# Editing a minibinder against a ketosteroid isomerase-like protein

The binder covered a patch of strands, loops and helix on a ketosteroid isomerase-like protein from Tumebacillus, where aromatic and aliphatic side chains lay beside acidic ones. All structures and binding effects here were model predictions, and experiments might show otherwise.

Target sequence: MNKTLIAELNLFLKRYEDATNSHDFAQVAELIAEDAIYWFTDSSCEGIAAIRAYFDQGWATVKEEVYSIRGVRWIAQSDTVSTCTYEFYWQGYIEGVLCEGGGRGTNVLVKQGGRWQIIHEHLSIEQK

Starting sequence of the 64-residue binder: QPEASDPELRRLAAEVQREFSRVFKSVEINPDDLDLKLRSGRPATVPRDEAADVLRQFLERASQ

Initially, binder F24, L38, A44 and F58 lay against a nonpolar stretch formed by target W90, I94, V97 and C99. Binder F20, R22, V23 and R61 surrounded target E95, while binder T45 paired backbone to backbone with target E100. Each candidate was built from the running best and compared with it. Edits always name binder residues.

## F24M

Binder F24, in a loop, rested on target I94. The change to methionine seemed to hurt badly in the prediction. No reliable binding pose emerged, perhaps because a flexible chain could not replace the ring's rigid bulk.

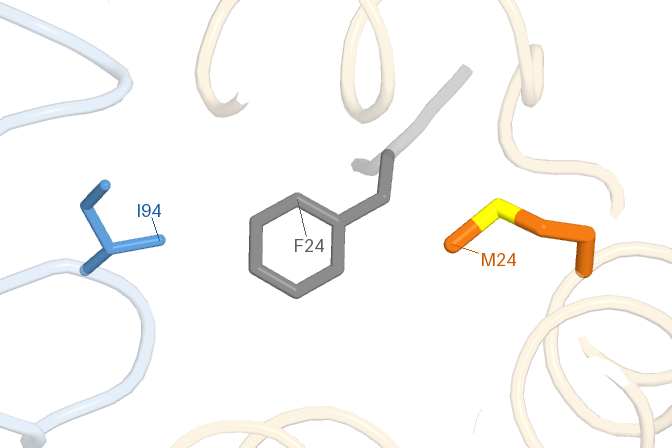
F24M overlaid on the earlier pose near target I94, with the old side chain gray, the new one orange and target residues blue. Here and below, any dashes link polar atoms that lie close in one sampled model; some don't hold up in repeat predictions, and the text doesn't count them.

## R42L

Binder loop residue R42 formed a salt bridge with target E65 and leaned on target W90. Predicted engagement by the leucine variant waned sharply. The complex could not be placed with confidence, possibly because leucine offered neither a polar group nor a flat face for this mixed site.

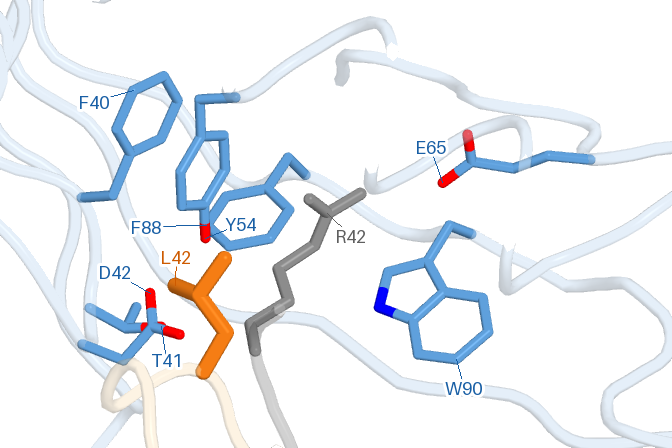
R42L overlaid on the earlier pose, with target E65, F88 and W90.

## G41I

Binder G41, in the same loop, grazed target D42 and Y54. Once isoleucine was introduced, the modelled interaction weakened greatly. There was no dependable pose; a branched side chain may have crowded the loop or restricted its backbone.

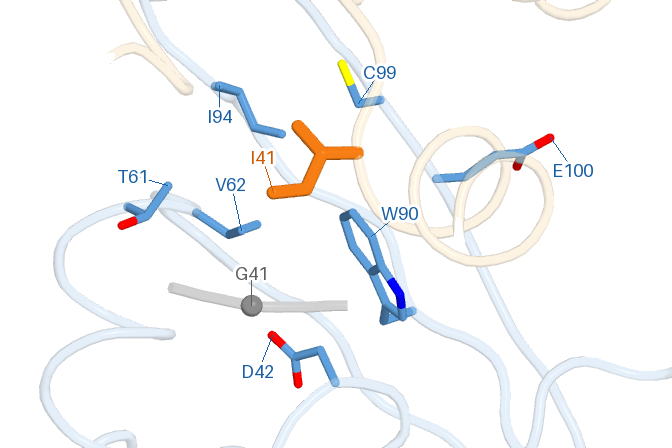
G41I overlaid on the earlier pose, with target D42, T61 and W90.

## N30Y

Binder N30, on the first strand, had no lasting target contact. Tyrosine here raised predicted affinity, and the candidate became the running best. Y30 had no steady contact either, but binder D33 gained a salt bridge with target K128, suggesting an indirect effect on the neighboring strand.

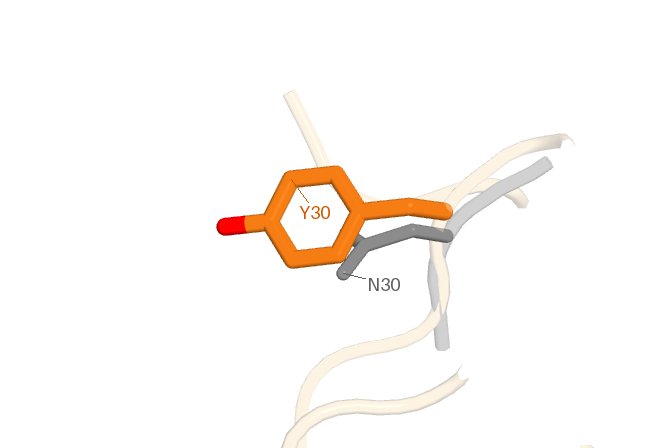
N30Y, with no target residue near enough to draw.

## F24Y

This edit added a hydroxyl to binder F24, the ring beside target I94. Following it, predicted binding was greatly reduced. As with methionine, no trustworthy pose appeared, so the site probably needed both a ring and a nonpolar tip.

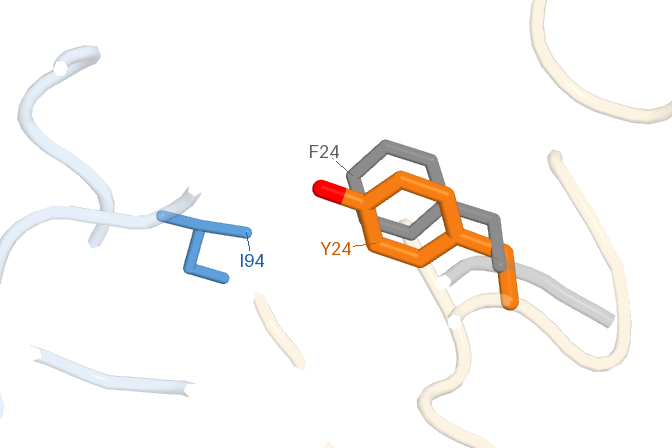
F24Y beside target I94.

## G41Y

In the running best, the backbone of binder G41 hydrogen-bonded to target D42. With tyrosine, computed binding was far down. The pose became uncertain, as with isoleucine, suggesting that the loop had little room for bulk.

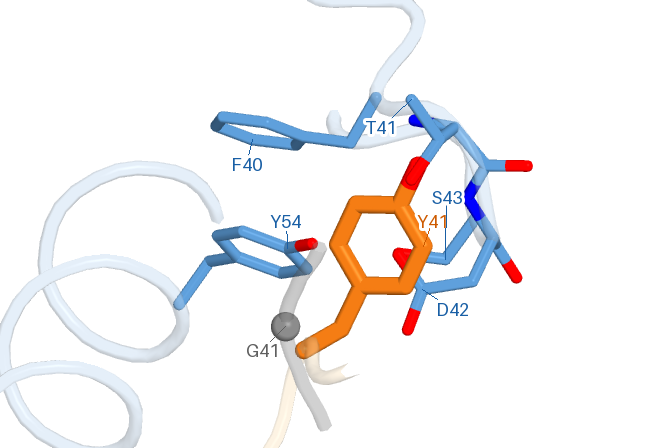
G41Y overlaid on the earlier pose, with target T41, D42 and Y54.

## Q57M

Binder Q57, on the second helix, lay against target V97. Methionine seemed to hurt predicted binding. It kept that contact, and binder R61 gained a hydrogen bond to the backbone of target G96, but binder F58 lost target E95. The helix may have settled less favorably.

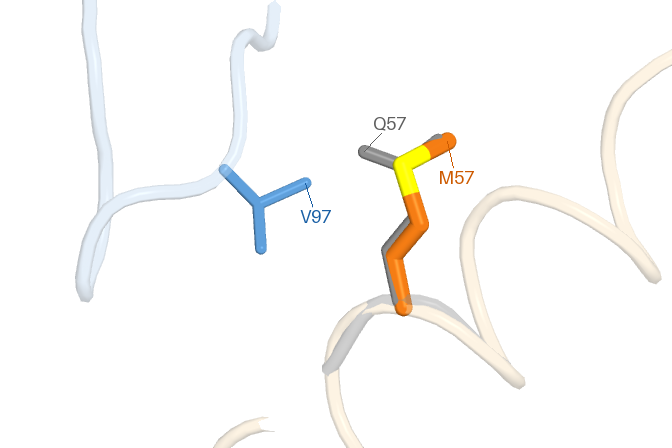
Q57M beside target V97.

## F20Y + F24Y

Binder F20, on the first helix, touched target E95, and binder F24 touched target I94. Modelled engagement by the double variant fell steeply, leaving no credible pose. F24Y alone had done the same, so the effect of F20Y remained unknown.

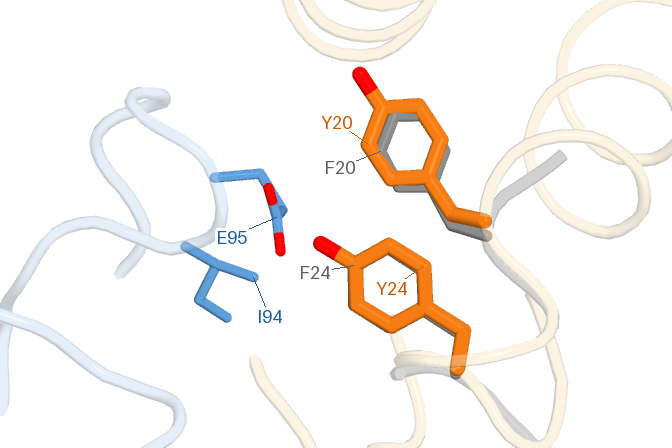
F20Y + F24Y beside target I94 and E95.

## D32Y

Binder D32 sat in a loop without a steady target contact. Once tyrosine replaced it, the predicted interaction weakened. Y32 found no partner either, so the contacts did not explain the result.

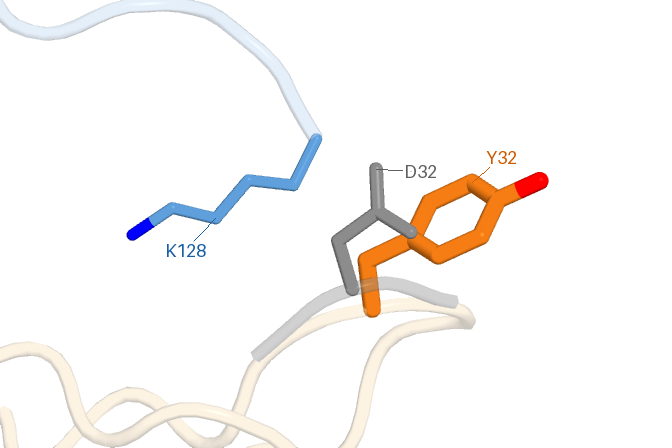
D32Y near target K128.

## V23A + A44F

Binder V23, on the first helix, met target E95, while binder A44, on the third strand, met target W90 and C99. Together the edits lowered predicted affinity substantially.

A23 only brushed the target, and F44 added target I94 to the old contacts. Binder K25 gained a salt bridge with target D42, but binder F24 lost target I94, binder L38 lost target T61, and binder G41 switched its hydrogen bond from target D42 to T41. The larger ring may have displaced its neighbors, though neither edit was tried alone.

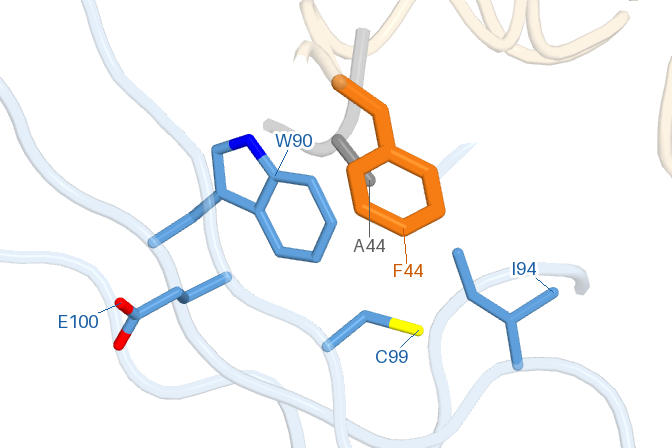
A44F with target W90, I94, C99 and E100.

## S40L

Binder loop residue S40 sat against target Q57. Following the switch to leucine, predicted binding dropped heavily. No convincing pose remained, perhaps because this tight loop needed a small or polar residue.

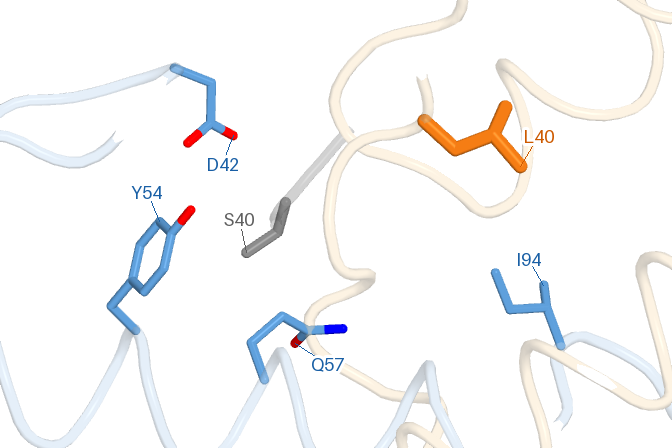
S40L overlaid on the earlier pose, with target D42, Y54, Q57 and I94.

## F20V

The ring of binder F20 lay along target E95. With valine, computed binding was down. V20 scarcely reached E95, and a new hydrogen bond from binder R61 to the backbone of target G96 apparently did not make up for the lost cover.

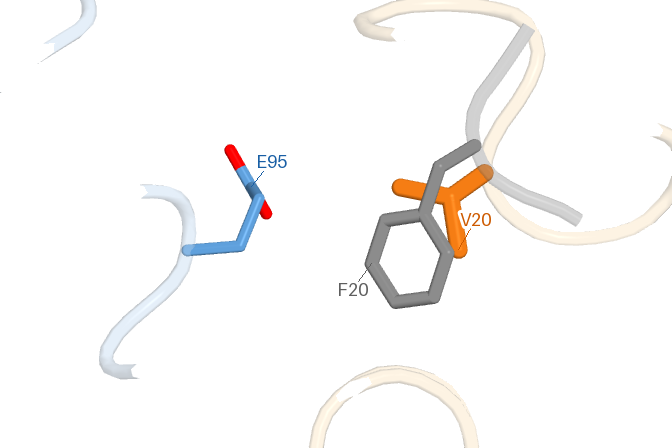
F20V near target E95.

## F20S

Serine replaced the same binder ring at target E95. The change seemed to hurt predicted binding severely. S20 made no steady contact, and binder G41 lost its hydrogen bond to target D42, so removing the ring may have unsettled the wider interface.

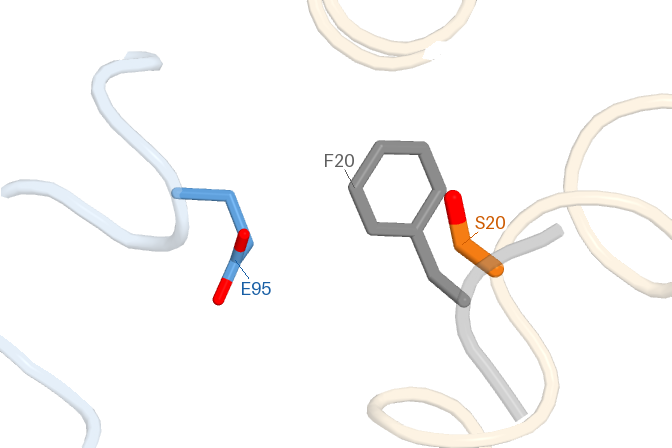
F20S near target E95.

## F20M

Methionine offered a long, flexible substitute for binder F20 at target E95. Predicted engagement waned markedly. M20 still touched E95, yet the bond between binder G41 and target D42 disappeared. Since the shorter valine had cost less, reach alone could not explain the series; the ring's shape probably mattered.

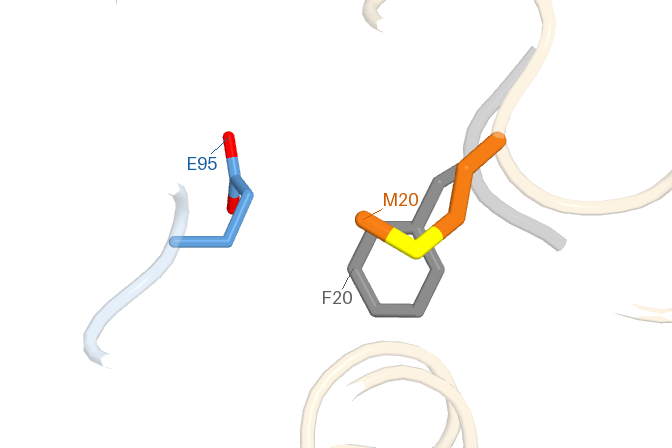
F20M beside target E95.

## D33M

Binder D33, on the second strand, held the salt bridge with target K128. Once methionine was introduced, the modelled interaction weakened. M33 lay against target Q127 instead. Binder P43 gained contacts with target T41, F88 and W90, while binder G41 lost target D42 and binder R42 lost target F88. The charge pair had probably helped hold the binder in place.

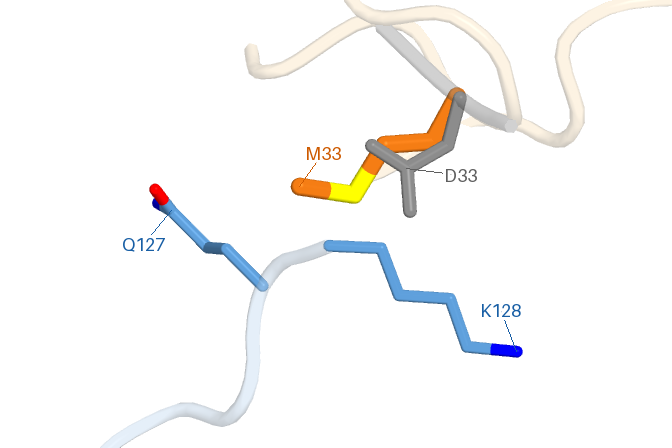
D33M with target Q127 and K128.

## R42H + T45Q

Binder R42 paired with target E65 and touched target F88 and W90; binder T45, on the third strand, bonded to the backbone of target E100. The two edits raised predicted affinity and were carried into the running best.

H42 hydrogen-bonded to target E65 and nestled against target G58, V62 and W90, while Q45 kept the backbone pairing. Binder K25, L38 and S40 gained target D42, W90 and T61, respectively. Binder F24 lost target I94, binder L38 lost target T61, and binder G41 lost target D42, so those contacts were not individually indispensable. Histidine, flat and polar, may have suited the site where leucine had not, but the credit could not be divided between the edits.

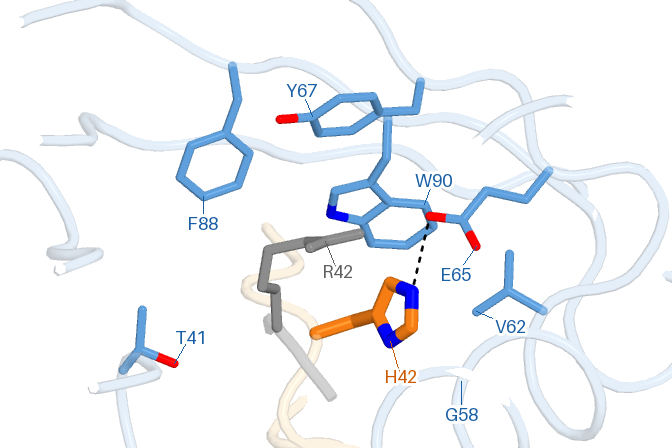
R42H with target T41, E65, F88 and W90.

## D35E

Binder D35, on the second strand, had no regular target partner. Following its extension to glutamate, predicted binding was enhanced, and the edit was kept. E35 just reached target I125 and K128, perhaps bringing its charge nearer the lysine. Binder F24, L38 and G41 recovered their lost contacts, while the new ones of binder K25, L38 and S40 lapsed.

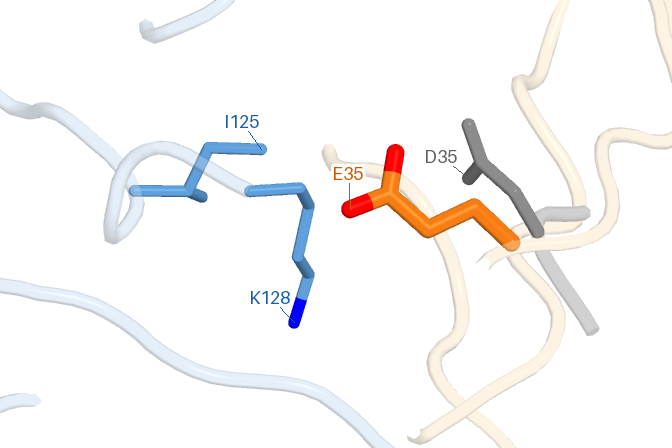
D35E with target I125 and K128.

## I29V

Binder I29, on the first strand, made no sustained target contact. With valine, computed binding was about flat, and the running best stayed as it was. V29 also stayed clear of the target, which probably made the missing methyl group unimportant.

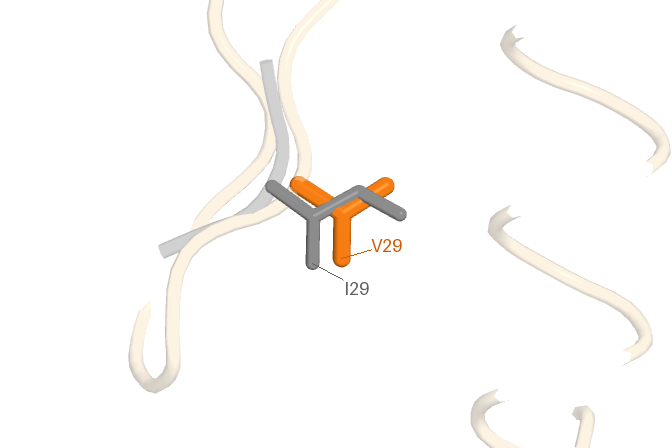
I29V, with no target residue near enough to draw.

## The resulting design

The overall best carried N30Y + D35E + R42H + T45Q and was predicted to bind far better than the start, with a confidently modelled interface.

Final sequence: QPEASDPELRRLAAEVQREFSRVFKSVEIYPDDLELKLRSGHPAQVPRDEAADVLRQFLERASQ

In this model, binder Y30 did touch target K128. Binder H42 sat among target F40, T41, Y54, F88 and W90, hydrogen-bonding to T41 rather than E65. Binder Q45 added a hydrogen bond to the backbone of target G102.

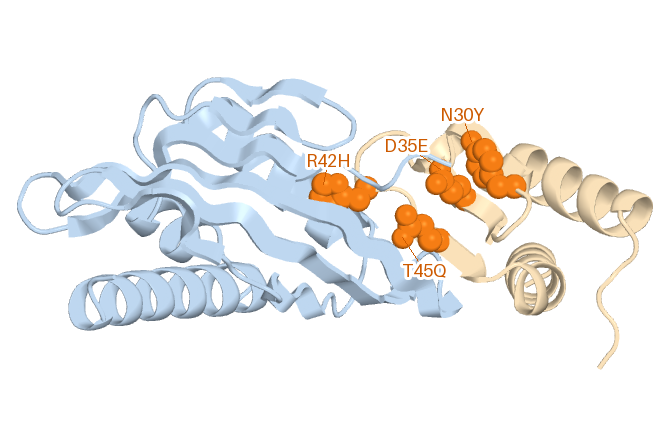
The final complex, with the target pale blue, the binder pale orange and the changed side chains as orange spheres.

## What this target wants from a binder

The predictions favored phenylalanine at binder positions 20 and 24, against target E95 and I94. Binder L38, A44 and F58 supplied further nonpolar cover over target W90, I94, V97 and C99, although L38 and F58 were never varied. They also favored small residues at binder 40 and 41, a flat polar side chain at 42, and backbone pairing with target E100 at 45, with H42 and Q45 supported only as a pair. Near target K128, the preferred binder residues were tyrosine at 30, aspartate at 33 and glutamate at 35.

The edits to avoid, by the same predictions, were replacing either phenylalanine at binder 20 or 24, adding bulk at 40 or 41, and combining V23A with A44F. Swapping the polar binder residues at 32, 33, 42 or 57 for more hydrophobic ones was also disfavored.